# Side-chain swaps in a nanobody against a Nocardioides ABM domain-containing protein

The starting design was a 114-residue nanobody that set its third binding loop, CDR3, against helices and strands of the target, an ABM domain-containing protein from Nocardioides. All structures and outcomes here were computed, not measured in an assay.

Target: MSRVVVRYRVRPECAEENLRLVRAVFAELAEIRPDGFAYQSAVLDDGVTFVHQVDGDSTVLRELPAFQRFAWTVGERCEDPPVQSAAHVVGAYDGRTS

Starting design: QVQLQESGGGLVQAGGSLRLSCAASGSLAGINSVGWYRQAPGKQREFVAISKNGTITYAGSVKGRFTISRDNAKNTVYLQMNSLEPEDTAVYYCNVDLFGLDYWGQGTQVTVSA

Here is the predicted structure of the unmutated complex.
Amino acid sequence: MSRVVVRYRVRPECAEENLRLVRAVFAELAEIRPDGFAYQSAVLDDGVTFVHQVDGDSTVLRELPAFQRFAWTVGERCEDPPVQSAAHVVGAYDGRTS
Amino acid sequence: QVQLQESGGGLVQAGGSLRLSCAASGSLAGINSVGWYRQAPGKQREFVAISKNGTITYAGSVKGRFTISRDNAKNTVYLQMNSLEPEDTAVYYCNVDLFGLDYWGQGTQVTVSA
Repeated sequence: MSRVVVRYRVRPECAEENLRLVRAVFAELAEIRPDGFAYQSAVLDDGVTFVHQVDGDSTVLRELPAFQRFAWTVGERCEDPPVQSAAHVVGAYDGRTS
Repeated sequence: QVQLQESGGGLVQAGGSLRLSCAASGSLAGINSVGWYRQAPGKQREFVAISKNGTITYAGSVKGRFTISRDNAKNTVYLQMNSLEPEDTAVYYCNVDLFGLDYWGQGTQVTVSA
């Protein structure tokens, strides 16, 4: 099962809006608590570059209102279109729960 | 909710041409992955053409005859189909891939008569 990685840079004046839209997605996910996938979004230290990773069966996102509002508009906040890649995990380690 | 609507299908004689359109109710600007698929009766939906991250790929059976393009100002993706053959008869579907999730239109019928 491949992971999807999406990387993009928003214009600085759009960074606050993009953060609000992304946080709304995670707020809806926290309400619904769907199974079967992992999803994280990070902004880099520049405050404008975002990396999203989705792994597993994320089909619930397709019709999620907050996700549609975020995902169908993210390209409008970017000068260069977001780059989406399939990725295969080659290793993982999480020592924080040990 | 954003919707995709295909149009431009119809009946055409072999050797003819059609141009399919896919209109989006939301913005296609900045969306990097758009494509066309088709489904003939009794067959699975199959890949026809994809534009992803600036790279265009065609199925071998349509390469050289079909061209995908888009007009972001009109929020429309096109499929120009030339030198049509009866084997191209199918319902054609527009596709947008966002974050690994496929969004589909309802399809437009293309029928190519001998």

Numbering runs sequentially along each chain, not by an antibody scheme. In CDR3, Phe99 lay among target Val6, His52, Phe67, Phe70 and Ala71, while binder Val96, Leu98 and Tyr103 gathered around target Trp72. CDR1 reached target Glu76 and Pro81. Each mutant was built from, and compared with, the best design so far, called the template.

## p.Leu101Phe

The predicted binding outlook for p.Leu101Phe was negative. This CDR3 leucine had rested against target Leu61, Arg62 and Phe67. The ring kept those neighbours and added target Ser58, but binder Asn53 lost its hydrogen bond to target Gln84, so the extra bulk may have shifted the nanobody.

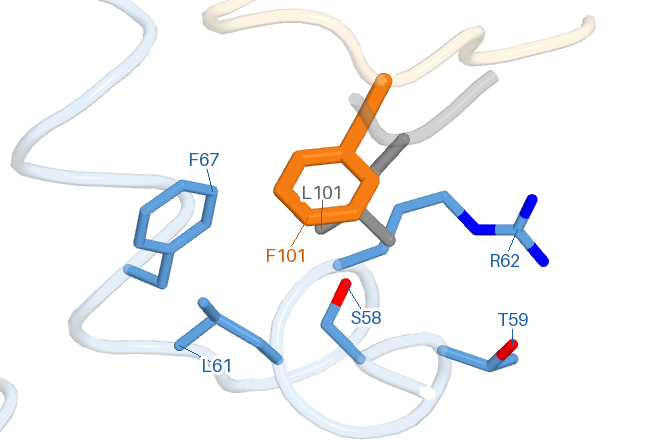
The p.Leu101Phe swap, old side chain gray and new orange, with target residues including Leu61, Arg62 and Phe67 in blue. Throughout, dashed lines are the polar contacts of just the one model drawn; the text counts only contacts that most of the models share.

## p.Ala29Leu and p.Val34Ala

In a word, the prediction for p.Ala29Leu with p.Val34Ala was worse. In CDR1, Leu29 leaned on target Glu76, which alanine had only grazed, while position 34 had no lasting target contact. Binder Tyr103 lost its hydrogen bond to target Arg62. This mutant alone could not separate the swaps.

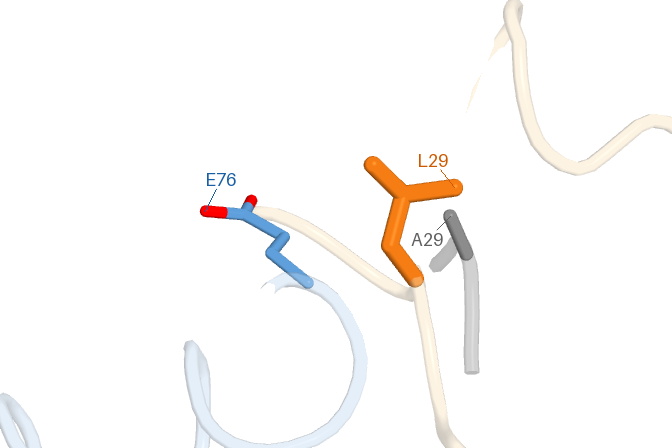
The p.Ala29Leu swap beside target Glu76.

## p.Phe99Ile

The p.Phe99Ile mutant was modelled as a far worse binder than the template. Isoleucine retained target Val6, Phe67 and Phe70 but lost His52 and Ala71. A short, branched chain probably could not fill the space occupied by a flat ring.

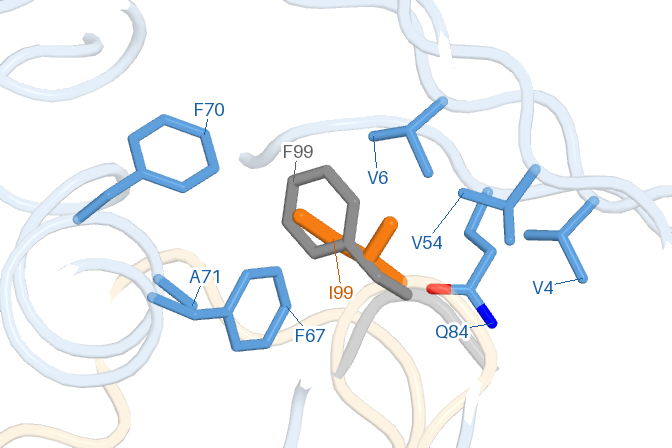
The p.Phe99Ile swap among target Val6, Phe67, Phe70 and Ala71.

## p.Phe99Arg

Once p.Phe99Arg was made, the binder was expected to grip far more loosely. No reliable placement emerged, plausibly because burying a charge in this largely nonpolar pocket is costly.

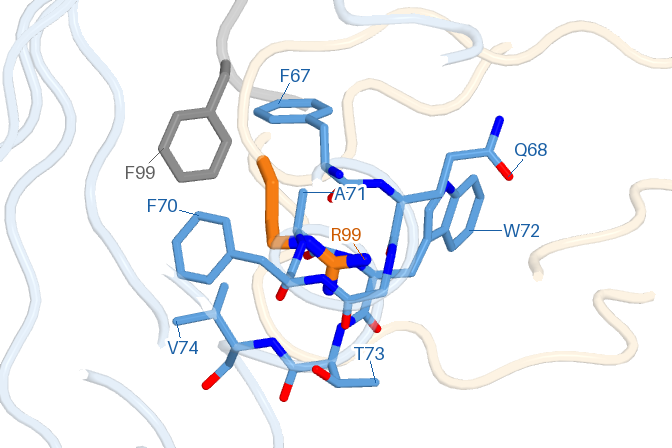
The p.Phe99Arg mutant overlaid on the template's pose, near target Phe67, Phe70 and Ala71.

## p.Val34Ala

Alone, p.Val34Ala greatly strengthened predicted binding, and this mutant became the template. Neither side chain touched the target steadily, suggesting an indirect effect on how CDR1 sat. The backbones of binder Ser27 and Val2 gained hydrogen bonds to target Trp72 and Gln68, respectively, although binder Asn32 lost one to target Pro82. By comparison, Leu29 had been the liability in the earlier pair.

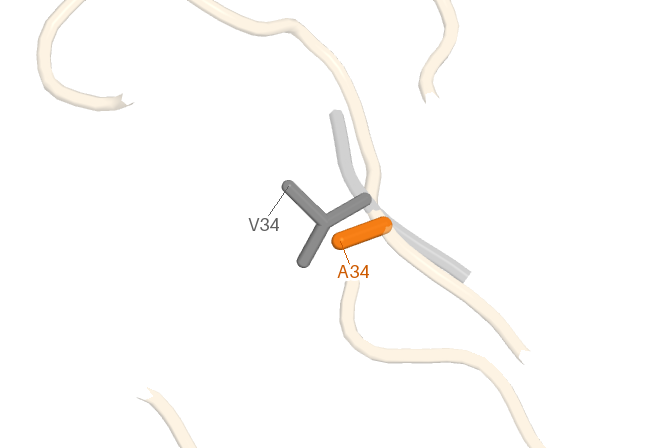
The p.Val34Ala swap, with no target residue near enough to draw.

## p.Phe99Leu and p.Gly100Tyr

The computed outlook for p.Phe99Leu with p.Gly100Tyr was strongly negative. In CDR3, Leu99 lost target His52 and the backbone hydrogen bond to Gln84. Binder Tyr100 reached target Val4, Val6, Val54 and Phe67 and hydrogen-bonded to Tyr39, yet these additions did not make a better interface.

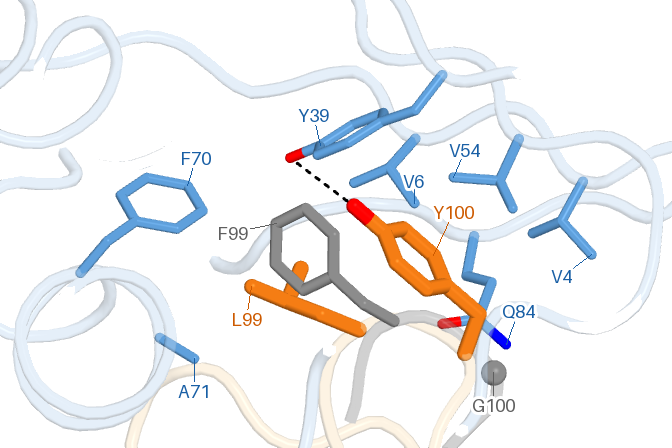
The p.Phe99Leu and p.Gly100Tyr swaps near target Val6, Tyr39 and Phe70.

## p.Gly100Ile and p.Asp102Asn

Summed up briefly, p.Gly100Ile with p.Asp102Asn was predicted to be far worse. Binder Ile100 met target Val4, Val54 and Phe67, and binder Asn102 preserved the backbone bond to target Arg62. However, binder Asp97 lost its hydrogen bond to target Gln84. Removing glycine's flexibility, or a negative charge near that arginine, could have been responsible.

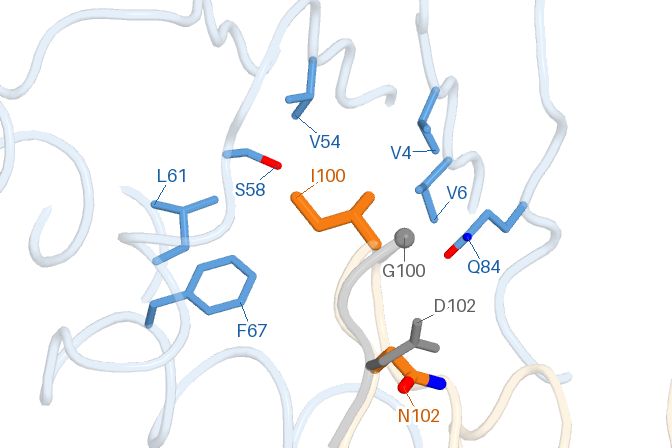
The p.Gly100Ile and p.Asp102Asn swaps near target Val4, Val54 and Phe67.

## p.Gly30Phe and p.Leu101Ile

The mutant carrying p.Gly30Phe and p.Leu101Ile was a much poorer predicted binder. In CDR1, Phe30 spread over target Gly75, Cys78, Pro81 and Pro82, where glycine had made little contact, while binder Ile101 lost target Leu61. Binder Ser27 and Ala29 also lost packing, so the ring may have displaced its own loop, though neither swap was isolated.

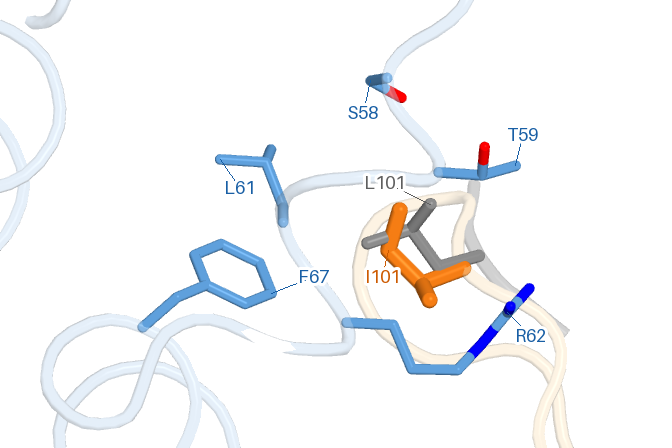
The p.Leu101Ile swap beside target Leu61, Arg62 and Phe67.

## p.Leu98Asp

With p.Leu98Asp in place, the modelled grip was far looser. Leucine had covered target Ala71 and Trp72, and the mutant could not be placed with confidence. That nonpolar helix surface probably offered a carboxylate little in return for shedding water.

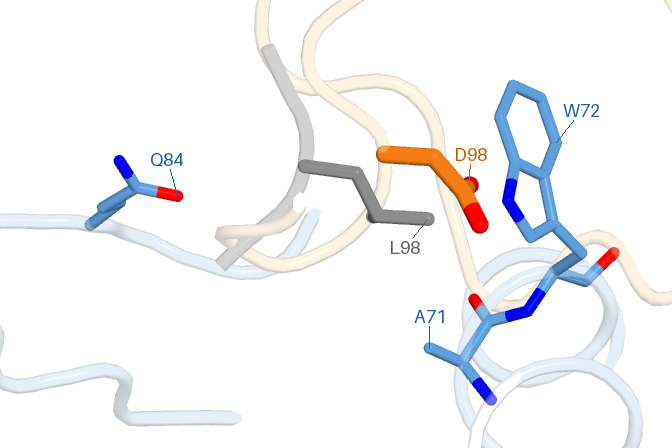
The p.Leu98Asp mutant overlaid on the template's pose, near target Ala71 and Trp72.

## p.Ser27Tyr and p.Phe99Trp

Together, p.Ser27Tyr and p.Phe99Trp sharply weakened predicted binding. Binder Tyr27 lay against target Thr73 and Glu76 but lacked serine's backbone bond to Trp72. Binder Trp99 added target Tyr8 and Tyr39 while losing Ala71. Either enlargement might have unseated the nanobody.

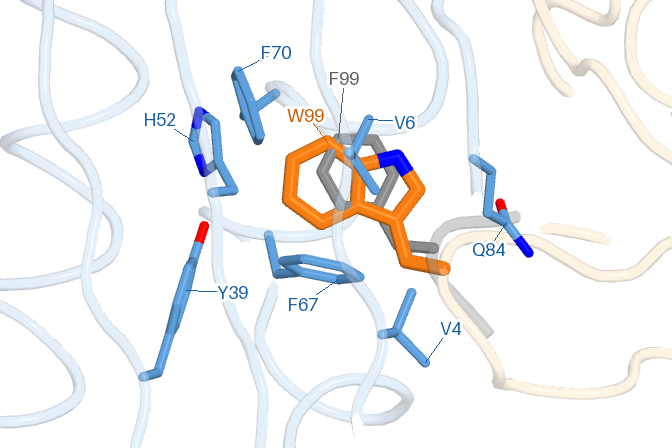
The p.Phe99Trp swap among target Val6, Tyr39, His52 and Phe70.

## p.Phe99Leu and p.Leu101Tyr

For p.Phe99Leu with p.Leu101Tyr, the modelled outlook was very poor. Binder Leu99 touched target Pro82 but gave up Val6, His52, Phe67 and the bond to Gln84, apparently withdrawing from the pocket. Binder Tyr101 kept leucine's partners and hydrogen-bonded to target Ser58, without rescuing the pair.

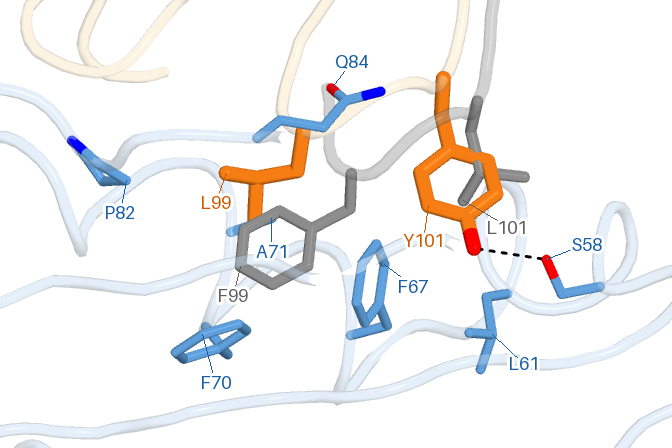
The p.Phe99Leu and p.Leu101Tyr swaps near target Ser58, Phe70 and Pro82.

## p.Gly26Asp

In short, the prediction for p.Gly26Asp was far worse. This CDR1 glycine had only brushed target Trp72. Aspartate pressed against it, but binder Ser27 and Val2 lost their backbone bonds to the target. Glycine may have allowed a loop shape that a side chain disfavored.

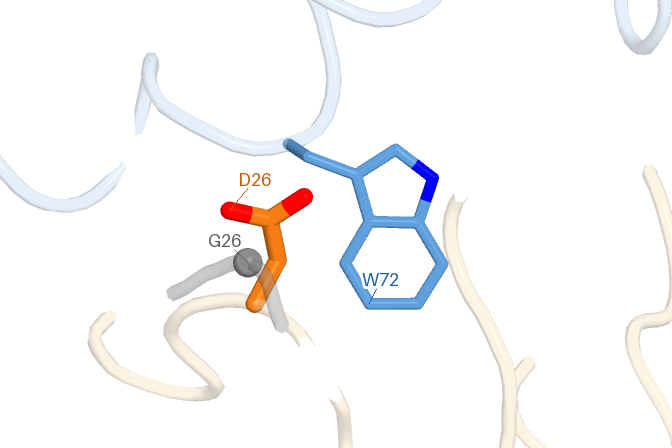
The p.Gly26Asp swap beside target Trp72.

## p.Leu98Asp and p.Tyr103Trp

Combining p.Leu98Asp and p.Tyr103Trp gave a far weaker predicted binder, with no dependable bound arrangement. Both original residues had flanked target Trp72. Since Asp98 alone had behaved similarly, little could be learned about the tryptophan swap.

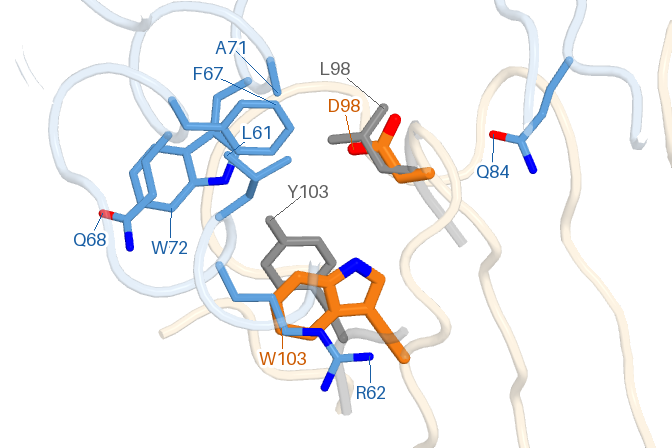
The p.Leu98Asp and p.Tyr103Trp swaps with target Arg62, Ala71 and Trp72.

## p.Asp97Arg and p.Tyr103Leu

After p.Asp97Arg and p.Tyr103Leu, the nanobody was expected to hold on much less tightly. Binder Arg97 made no stable contact where aspartate had bonded to target Gln84. Binder Leu103 still met target Trp72 but lost both packing and a hydrogen bond with Arg62. Either loss could have mattered.

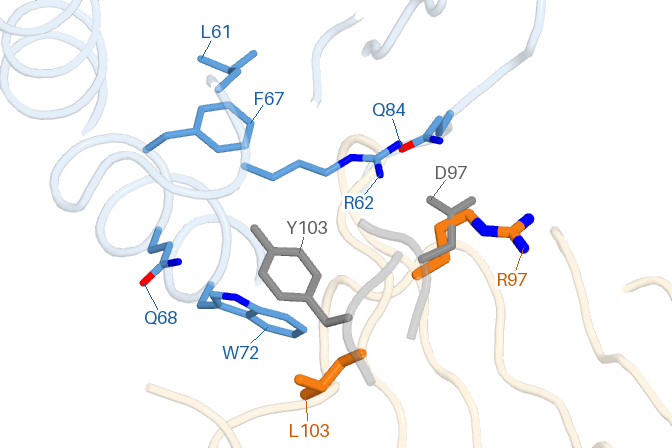
The p.Asp97Arg and p.Tyr103Leu swaps with target Arg62, Trp72 and Gln84.

## p.Ala29Leu and p.Ile31Val

Pairing p.Ala29Leu with p.Ile31Val strengthened predicted binding, and both joined Ala34 in the template. Binder Leu29 kept alanine's contact with target Gly75 and extended to Glu76, while position 31 still only skimmed target Trp72. Leu29 had been unfavorable alongside Ile31, so the smaller valine perhaps gave CDR1 room to accommodate it. The contacts did not establish this, and Val31 was never tried without Leu29.

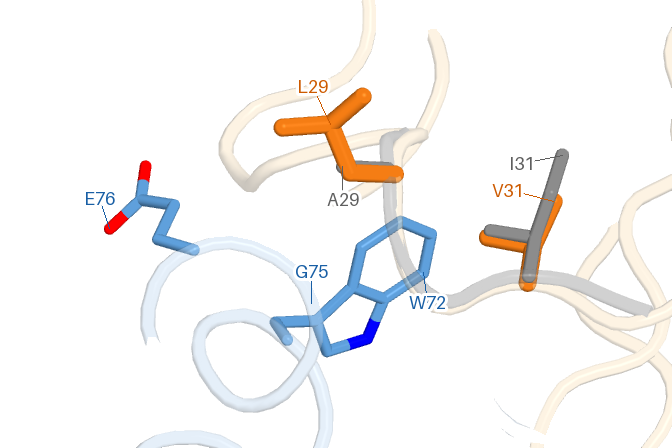
The p.Ala29Leu and p.Ile31Val swaps beside target Trp72, Gly75 and Glu76.

## p.Asn32Tyr and p.Phe99Ser

The predicted outlook for p.Asn32Tyr with p.Phe99Ser was strongly negative, and the mutant's placement was uncertain. In CDR1, Asn32 had rested on target Gln84. Small, polar Ser99 probably left the phenylalanine's pocket empty, although the tyrosine may also have contributed.

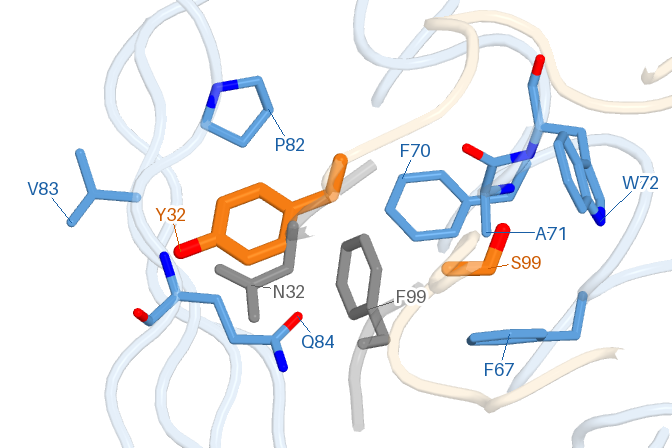
The p.Asn32Tyr and p.Phe99Ser mutant overlaid on the template's pose, near target Phe67, Phe70 and Gln84.

## p.Gly26Ser

The one-word prediction for p.Gly26Ser was worse. Like aspartate, serine gained packing against target Trp72 while binder Ser27 lost its backbone bond there. Binder Tyr103 also lost its bond to target Arg62. Because serine is neutral, charge alone seemed unlikely to explain the preference for glycine.

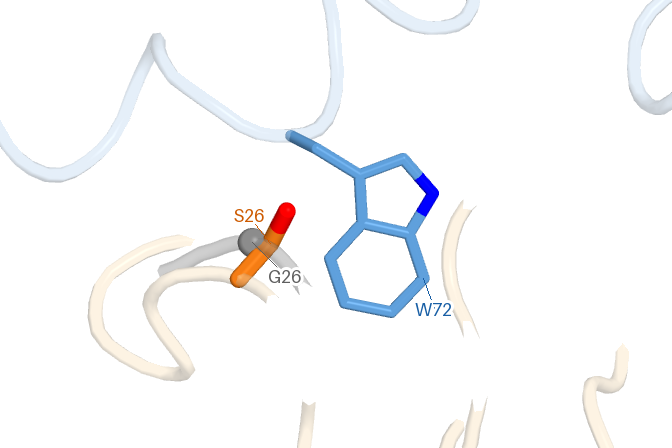
The p.Gly26Ser swap beside target Trp72.

## p.Phe99Tyr

The p.Phe99Tyr mutant was computed to be a worse binder than the template. Tyrosine kept all of phenylalanine's partners, so the contacts did not explain the decline. Burying a hydroxyl without a hydrogen-bond partner was one possible cost.

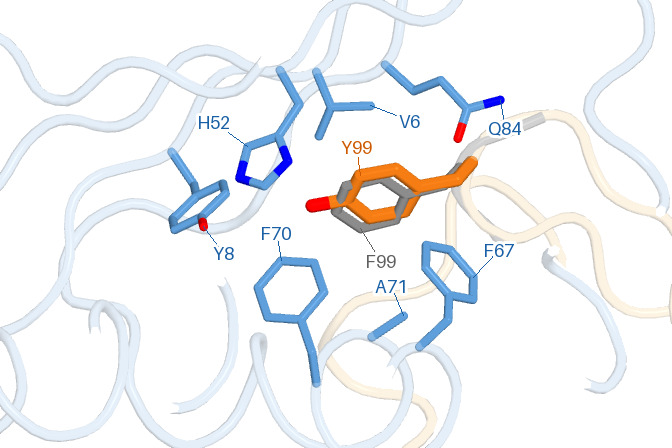
The p.Phe99Tyr swap among target Val6, His52, Phe67 and Phe70.

## The final design

The best design carried p.Ala29Leu, p.Ile31Val and p.Val34Ala, all in CDR1. Its interface was confidently modelled, and it was predicted to bind far better than the start.

Final design: QVQLQESGGGLVQAGGSLRLSCAASGSLLGVNSAGWYRQAPGKQREFVAISKNGTITYAGSVKGRFTISRDNAKNTVYLQMNSLEPEDTAVYYCNVDLFGLDYWGQGTQVTVSA

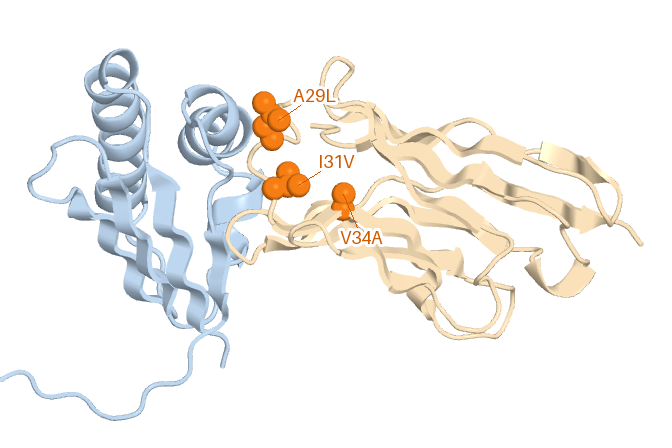
The final complex, target pale blue and binder pale orange, with side chains changed from the start as orange spheres.

## What this target wants from a binder

The predictions favored an interface carried by the original CDR3. Phe99 suited the pocket between the target's strands and helical Phe67, Phe70 and Ala71, and every mutant with a smaller, larger or more polar replacement fared worse. Leu98 suited target Ala71 and Trp72, as Leu101 did target Leu61, Arg62 and Phe67. Around this nonpolar core, binder Asp97 and the Gly100 backbone hydrogen-bonded to target Gln84, while binder Tyr103 and the Asp102 backbone held target Arg62.

In CDR1, the predictions favored glycine at 26, a small alanine at 34, and leucine at 29 when paired with valine at 31, with the Ser27 backbone bond to target Trp72 intact. They argued against charge at 98 or 99 and, less certainly because the swaps came in pairs, against bulk at 27, 30 or 100. Extra packing was usually a poor trade in these models when existing hydrogen bonds were lost with it.